# An antibody Fv against a clan AA aspartic protease

The target is a clan AA aspartic protease from Synechococcaceae, possibly one domain of a larger protein.

Target sequence: MGLIHASVQLLNPSNPDVQGLDVSALADSGAVHLCIPEHVALQLQLRELERREVVLADGRRRSVPYMGPVEVRFANRRCFTGAMVLGDEVLLGAIPMEDMDLVLQPQFQKLSVNPANPNLPLSVAK

The site is formed mostly by strands and loops, and it mixes charged side chains, exposed backbone and hydrophobic surface. The binder is an antibody Fv.

Starting design: VH: EVQLVQSGAEVKKPGESLRISCKGSGYTFTNFFIEWVRQMPGKGLEWMGDINARNSAITYSPSFQGHVTISADKSISTAYLQWSSLKASDTAMYYCARPLGQSVYFFGYWGQGTLVTVSS VL: DIVMTQTPLSLPVTPGEPASISCKSSQSLKHKFAVDDFLTWYLQKPGQSPQLLIYWVSNRASGVPDRFSGSGSGTDFTLKISRVEAEDVGVYYCQNDLTQLYTFGQGTKLEIK

Co-folded model of the target and the binder:
């Protein structure tokens, strides 16, 4: 039940002149979206796409920016997604992990490419 | 000026090994993928796979997985395509290419091609 | 795998006349975070490497004349040349760049008749 961090790269596909960021992300299948701190959003020069309401742990509602697009890269995988601007660390939620066909391996305390599909993600098929 | 310069033409016999190269210049090599494309004589383009020059992560087309090895040496801004045992059916033109930008996947820059001829 | 099917495979054209090339994908090339679909066109002139012609359906690459235009959406795409010139001869390829498995159409050879 330990925390699993993974090295990922975040990029802004709308502005290829912005240098991508190598970050440590908390892999959390309990979260839905990619979440990023404000300073990461500023460094990537992301654009606000919309605002979204989140429910905090104490039950209160909060409106946060949903920004992007963001390219997320992990190992040989990549996806395009939006990011919730919330919190003080990068949080890799279920949507980007599913899009890239990633799995948590608690026995090794790591995030990995789905071993059933090591070359290409299953999620590219329709 | 972005350039991809490939190694010269090769004439080989079946069963021999071969490594061809693609050297990138005029840009930051580790910011981009290098793509490999095969063109058999008189045929169309086939994507073979690519490598992320930053972390050396590789994706192969299923048709080429297990048949070639893609690698890179970022210290000399060079990507490689390698066969451990060539077959006559490996006779083709091989191109390397780079995406136009960091987060796009259409190939804006192409090497000049390396002709590989495998004959007994 | 997304299969890309081009028609026609051979296209003889009289100079000055229009030309049209069709590309169909086996799956939609739309992405919810993109303005256009992920369809790209290349031209390979005789004896040369391929060159980028049009990206994301309708965006001309630098230096490409405005007689070239791209259109379409979803699974059906078209490349048009309003007035064919002798320098336009070569093989035209469409490409899926939506997924990590990039696939090309078979190619359309444009020739002056």
């Amino acid at each position: 039940m330990g925390l699993i961090h993974a090295s990922v790269q975040l990029l802004n596909p709308s502005n290829p002149d912005v240098q991508g960021l190598d970050v440590s992300a908390l892999a959390d299948s309990g979260a839905v979206h990619l979440c990023i701190p404000e300073h990461v959003a500023l460094q990537l020069q992301l654009r606000e796409l919309e605002r979204r309401e989140v429910v905090l742990a104490d039950g209160r509602r909060r409106s946060v920016p949903y920004m992007g697009p963001v390219e997320v890269r992990f190992a040989n995988r990549r996806c395009f997604t939006g990011a919730m601007v919330l919190g003080d660390e990068v949080l890799l939620g279920a949507i980007p992990m599913e899009d890239m066909d990633l799995v948590l391996q608690p026995q090794f305390q790591k995030l990995s490419v789905n071993p059933a599909n090591p070359n290409l993600p299953l999620s590219v098929a329709k | 000026e972005v350039q991809l310069v490939q190694s010269g033409a090769e004439v080989k016999k079946p069963g021999e090994s071969l490594r061809i190269s693609c050297k990138g210049s005029g840009y930051t090599f580790t910011n981009f993928f290098i793509e490999w494309v095969r063109q058999m004589p008189g045929k169309g383009l086939e994507w073979m796979g690519d490598i992320n020059a930053r972390n050396s992560a590789i994706t192969y087309s299923p048709s080429f997985q297990g048949h070639v090895t893609i690698s890179a040496d970022k210290s000399i801004s060079t990507a490689y395509l390698q066969w451990s045992s060539l077959k006559a059916s490996d006779t083709a033109m091989y191109y390397c290419a780079r995406p136009l930008g960091q987060s796009v996947y259409f190939f804006g820059y192409w090497g000049q091609g390396t002709l590989v001829t495998v004959s007994s | 795998d997304i299969v890309m099917t081009q028609t026609p495979l051979s296209l003889p054209v009289t100079p000055g006349e229009p030309a049209s090339i069709s590309c169909k994908s086996s799956q939609s090339l739309k992405h919810k975070f993109a303005v256009d679909d992920f369809l790209t066109w290349y031209l390979q002139k005789p004896g040369q490497s391929p060159q980028l012609l049009i990206y994301w359906v309708s965006n001309r690459a630098s230096g490409v004349p405005d007689r070239f235009s791209g259109s379409g959406s979803g699974t059906d795409f078209t490349l048009k040349i309003s007035r064919v010139e002798a320098e336009d001869v070569g093989v035209y390829y469409c490409q899926n760049d939506l997924t990590q498995l990039y696939t090309f159409g078979q190619g359309t050879k444009l020739e002056i008749k």

Numbering runs sequentially along each chain. Binder residues are marked heavy or light, and unmarked residues belong to the target. Every structure and outcome here is computed by a predictive model, not measured. Each candidate is built on and compared with the reference, the best design so far.

## Candidate 1

With aspartate in place of heavy Asn31, tyrosine in place of heavy Thr59 and phenylalanine in place of heavy Tyr105, the Fv is much less likely to bind, by the model.

No reliable pose emerges. In the reference, heavy Tyr105 of CDR-H3 hydrogen-bonds to Glu71, Arg73 and Arg78 and rests against Phe80. Phenylalanine keeps the ring but lacks the hydroxyl, a plausible cost. However, heavy Thr59 also supplies a hydrogen bond, and heavy Asn31 brushes Gln19 and Arg73, so blame cannot be assigned.

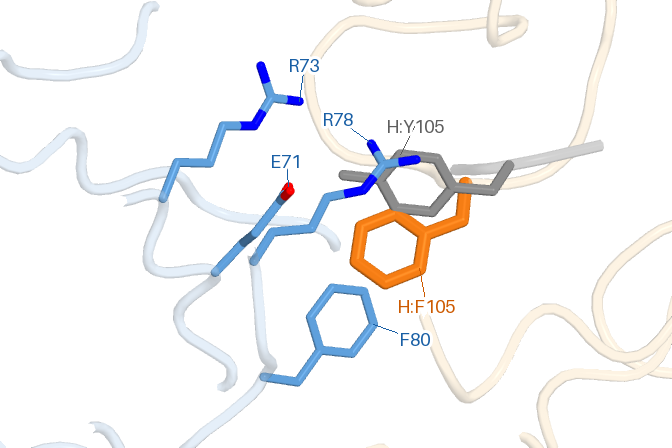
Phenylalanine in place of heavy Tyr105 near Glu71, Arg73, Arg78 and Phe80, with the old side chain gray, the new one orange and target residues blue. Throughout, dashed lines are the polar contacts of just the one model drawn; some don't hold up in repeat predictions, and the text doesn't count them.

## Candidate 2

Methionine in place of heavy Arg54, isoleucine in place of heavy Thr59 and threonine in place of light Phe33 are together predicted to diminish binding sharply.

Uncharged methionine loses the salt bridge to Asp22, isoleucine cannot hydrogen-bond to the Asn76 backbone, and the smaller threonine touches Thr81 but no longer Gly82. Heavy Ser103 also gives up its bond to Glu71. New bonds to Asn12 and Arg78 apparently fail to compensate.

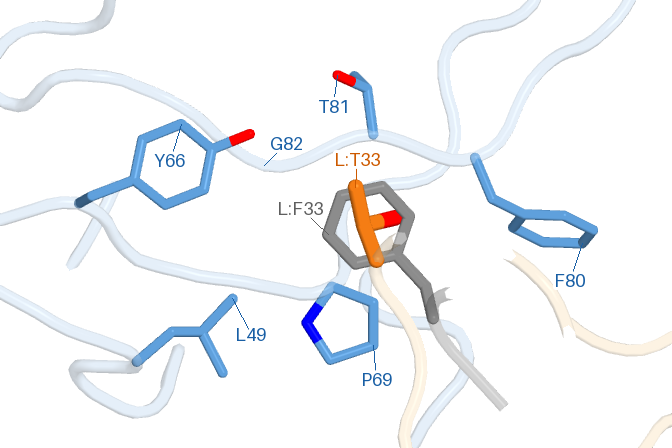
Threonine in place of light Phe33, with Phe80, Thr81 and Gly82.

## Candidate 3

This candidate has alanine in place of heavy Ser103, tyrosine in place of light Phe33 and histidine in place of light Leu101. It is strongly disfavored by the calculation.

The model finds no dependable arrangement. Alanine lacks the hydroxyl that bonds to Glu71, while the other changes add polarity where the reference packs against Thr81, Gly82 and Leu120. Any of these could matter.

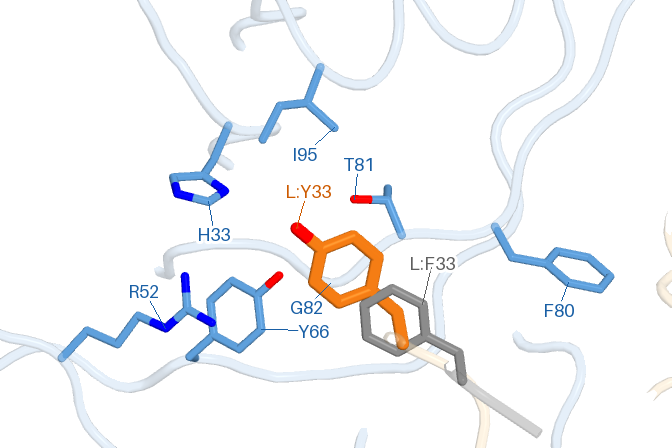
Tyrosine in place of light Phe33, with Tyr66, Phe80, Thr81 and Gly82.

## Candidate 4

Serine in place of light Gln100, the only change, is predicted to be severely damaging.

This CDR-L3 glutamine hydrogen-bonds to the backbones of Asn76 and Arg78 and lies along Arg77 and Arg78. With serine, the pose becomes uncertain. Although polar, serine is probably too short to span the same gap.

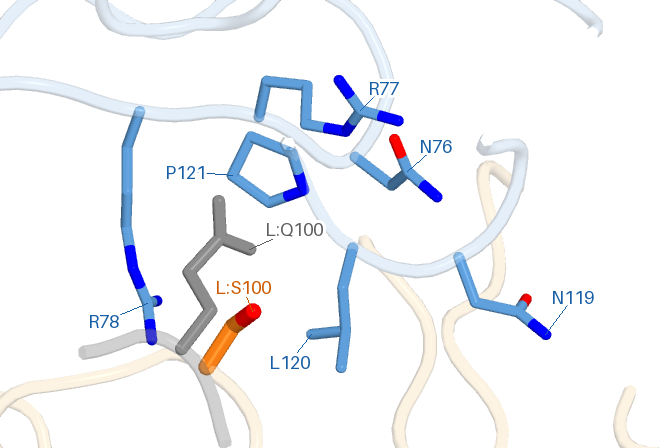
Serine in place of light Gln100, beside Asn76, Arg77 and Arg78.

## Candidate 5

The design with isoleucine in place of heavy Asn55, aspartate in place of heavy Ile58 and proline in place of heavy Tyr105 is far inferior by the score.

It yields no trustworthy complex. Isoleucine removes the amide that bonds to the Ala75 backbone, and proline removes both ring and hydroxyl while constraining CDR-H3. Heavy Ile58 bonds to Asn76 through its main chain, so the effect of aspartate is harder to judge.

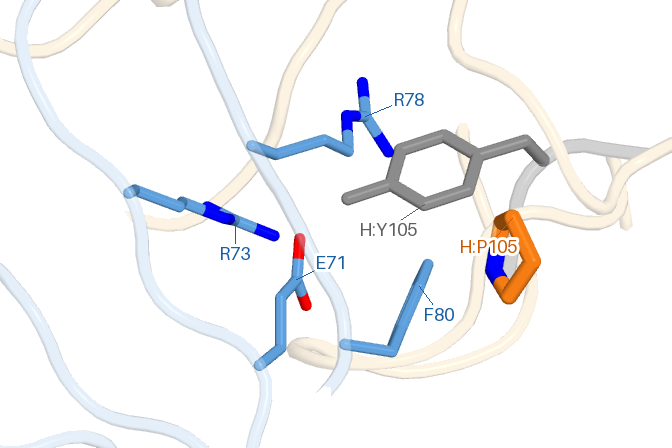
Proline in place of heavy Tyr105, with Glu71, Arg73, Arg78 and Phe80.

## Candidate 6

Tyrosine in place of heavy Thr59, now alone, makes the Fv less likely to bind, by the model.

The ring packs against Asn76, Leu120 and Pro121, but the hydrogen bond to the Asn76 backbone and the contact with Asn119 disappear. This CDR-H2 position seems to need a hydroxyl close to the main chain, which neither tyrosine nor the earlier isoleucine offers. The decline is milder than in candidate 1, suggesting that the other changes there added harm.

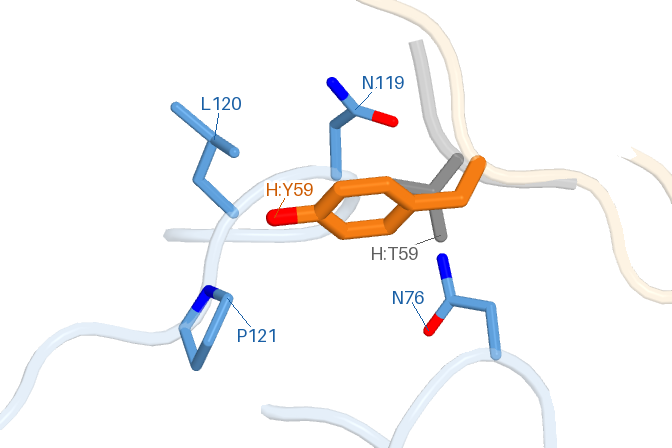
Tyrosine in place of heavy Thr59, among Asn76, Asn119, Leu120 and Pro121.

## Candidate 7

Glycine in place of light Tyr102 is predicted to diminish binding greatly.

The CDR-L3 tyrosine hydrogen-bonds to Arg78, and without it the model cannot place the Fv confidently. Glycine also leaves a gap and loosens the backbone, so the loss may reach beyond that bond.

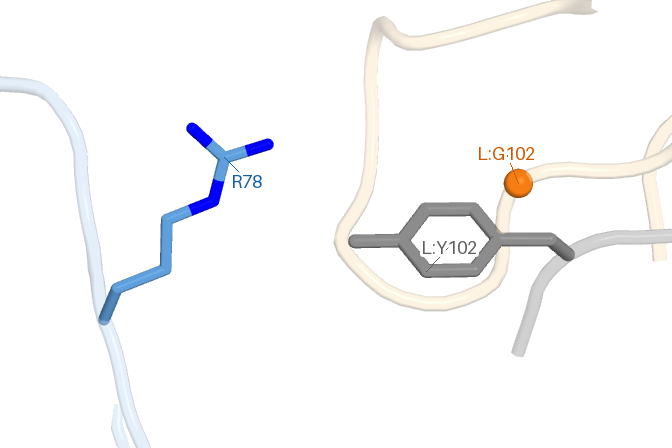
Glycine in place of light Tyr102, near Arg78.

## Candidate 8

Glycine in place of heavy Ala57, with aspartate in place of light Asn59, is favored by the calculation. Both changes enter the reference.

Glycine only grazes Ala75 and Asn76, where alanine packed, while heavy Asn55 now rests on Ala75. Removing the methyl may let CDR-H2 settle differently. Light position 59 has no lasting target contact in either form, and the contacts do not reveal which change helps.

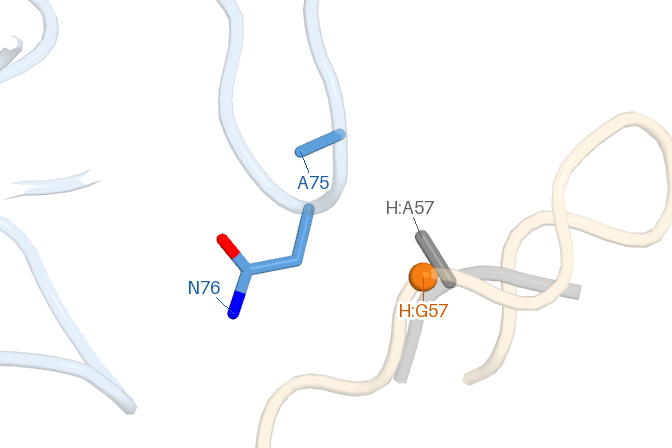
Glycine in place of heavy Ala57, beside Ala75 and Asn76.

## Candidate 9

Threonine in place of heavy Tyr105, with asparagine restored in place of light Asp59, is far inferior by the score.

Threonine still touches Phe80 but loses the bonds to Glu71 and Arg73 and the packing on Arg78, presumably because it is too short. Heavy Asn31 and heavy Asn52 gain bonds to Arg73 and Ala75, respectively, without rescuing the design. Since light position 59 stays clear of the target, the missing tyrosine is the likelier cause.

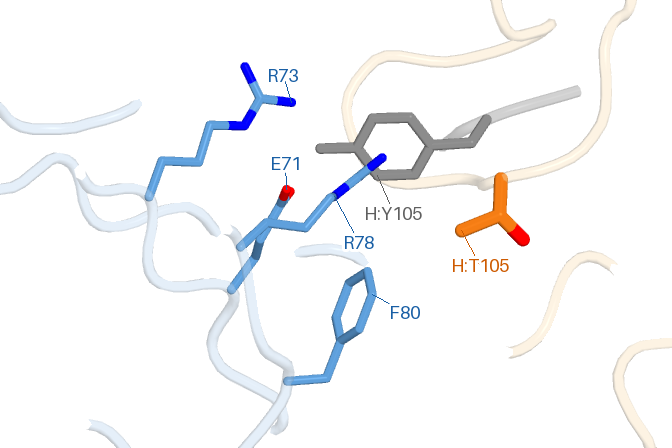
Threonine in place of heavy Tyr105, with Glu71, Arg73, Arg78 and Phe80.

## Candidate 10

Asparagine in place of heavy Ser103 and glycine in place of light Phe33 are jointly predicted to be highly damaging.

No convincing pose results. In the current reference, light Phe33 covers Leu49, Tyr66, Pro69, Thr81 and Gly82, a patch that glycine cannot fill. Asparagine may also fit poorly where serine sits against Pro13 and bonds to Glu71.

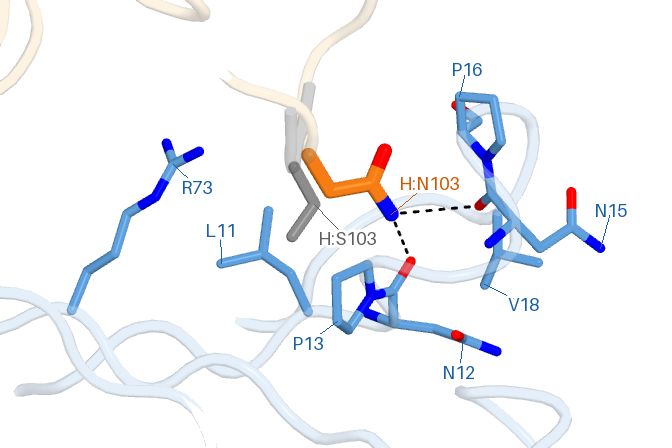
Asparagine in place of heavy Ser103, near Leu11, Pro13 and Arg73.

## Candidate 11

With glutamine in place of heavy Phe33, glycine in place of heavy Tyr105 and tyrosine in place of light Phe33, binding is far less likely, by the model.

The complex is again unresolved. Both heavy-chain changes remove rings that contact Arg73, and the light-chain change adds a hydroxyl near a largely hydrophobic patch. Their effects cannot be separated.

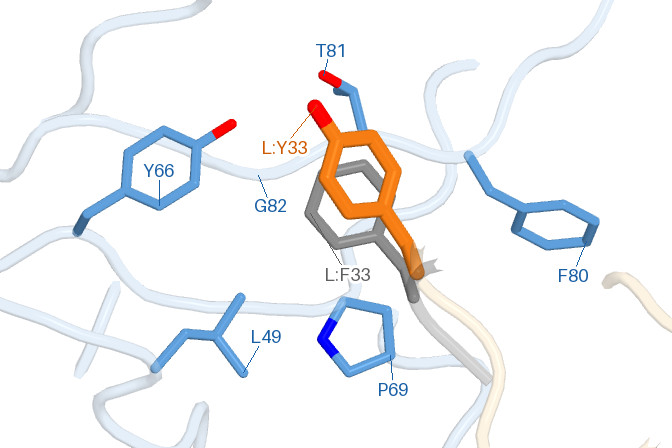
Tyrosine in place of light Phe33, laid onto the earlier design's pose, with Leu49, Tyr66, Pro69 and Thr81.

## Candidate 12

Phenylalanine in place of light Ala34 is predicted to boost binding, and it joins the reference.

The CDR-L1 alanine makes no consistent contact, whereas the ring reaches Pro13, Pro69 and Phe80. Prolines and aromatic rings are good partners for phenylalanine, so covering this nonpolar surface probably explains the gain. Light Leu101 also picks up contact with Val124.

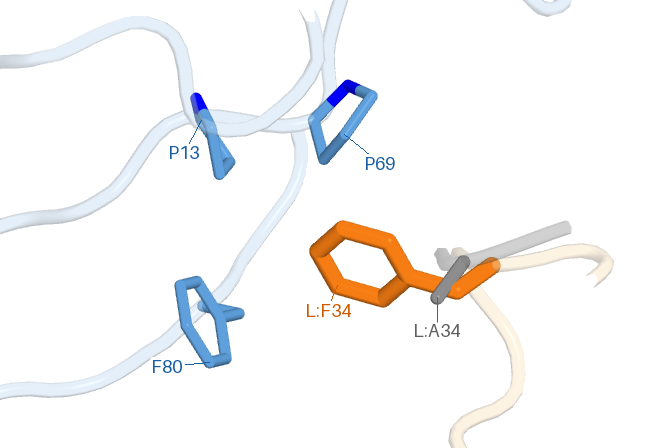
Phenylalanine in place of light Ala34, with Pro13, Pro69 and Phe80.

## Candidate 13

Tyrosine in place of heavy Phe33, serine in place of heavy Val104 and threonine in place of light Asp97 give a design that is superior by the score. It becomes the reference.

Tyrosine preserves the ring against Arg73, serine gives up valine's faint contact with Pro13 and Pro16, and threonine just reaches Arg78. Nearby, heavy Gln102 gains hydrogen bonds to Gln19 and the Gly20 backbone, and the light Leu98 backbone bonds to Arg78, though heavy Asn55 stops packing on Ala75. The benefit may therefore be indirect, and no single change can claim it.

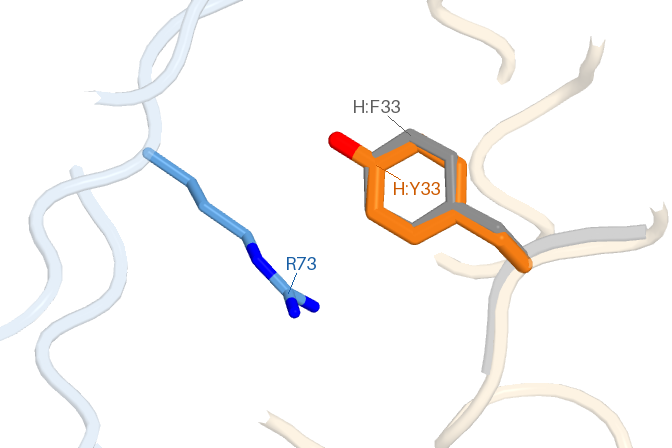
Tyrosine in place of heavy Phe33, beside Arg73.

## Candidate 14

Lysine in place of heavy Arg54 and tyrosine in place of heavy Gln102 are predicted to be tolerated, with essentially no difference. The reference stands.

Lysine keeps the salt bridge to Asp22 that methionine lost. Tyrosine trades the bonds to Gln19 and Gly20 for packing from Pro16 to Gln19 and a backbone bond with Pro16, while its main chain still bonds to Arg73. Gains and losses seem to balance.

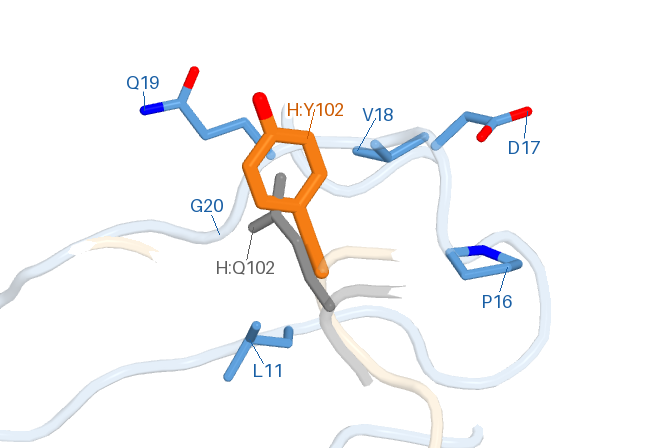
Tyrosine in place of heavy Gln102, alongside Pro16, Asp17, Val18, Gln19 and Gly20.

## What the predictions favor

Candidate 13 is the best design, far superior to the start by the score and with a confidently modelled interface. It carries heavy Tyr33, Gly57 and Ser104, and light Phe34, Asp59 and Thr97.

Final design: VH: EVQLVQSGAEVKKPGESLRISCKGSGYTFTNFYIEWVRQMPGKGLEWMGDINARNSGITYSPSFQGHVTISADKSISTAYLQWSSLKASDTAMYYCARPLGQSSYFFGYWGQGTLVTVSS VL: DIVMTQTPLSLPVTPGEPASISCKSSQSLKHKFFVDDFLTWYLQKPGQSPQLLIYWVSDRASGVPDRFSGSGSGTDFTLKISRVEAEDVGVYYCQNTLTQLYTFGQGTKLEIK

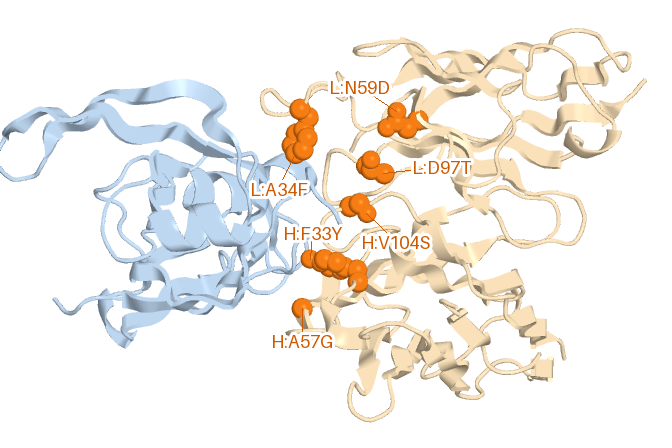
The final complex, with the target pale blue, the binder pale orange and side chains that differ from the start as orange spheres.

The predictions favor well-placed hydrogen bonds along the stretch from Glu71 to Arg78. Single changes support a long amide at light 100, a short hydroxyl side chain at heavy 59 and tyrosine at light 102. Tyrosine at heavy 105 and serine at heavy 103 also appear important, although neither is tested alone.

Around this polar center, the model favors phenylalanine at light 34 over Pro13, Pro69 and Phe80. Combined changes suggest keeping phenylalanine at light 33, an aromatic ring at heavy 33 against Arg73, and a positive charge at heavy 54 opposite Asp22. Heavy 102 appears to accept glutamine or tyrosine.

The changes to avoid are those that shorten side chains reaching the polar center, strip rings from the hydrophobic patch, or trade the hydrogen bond at heavy 59 for bulk.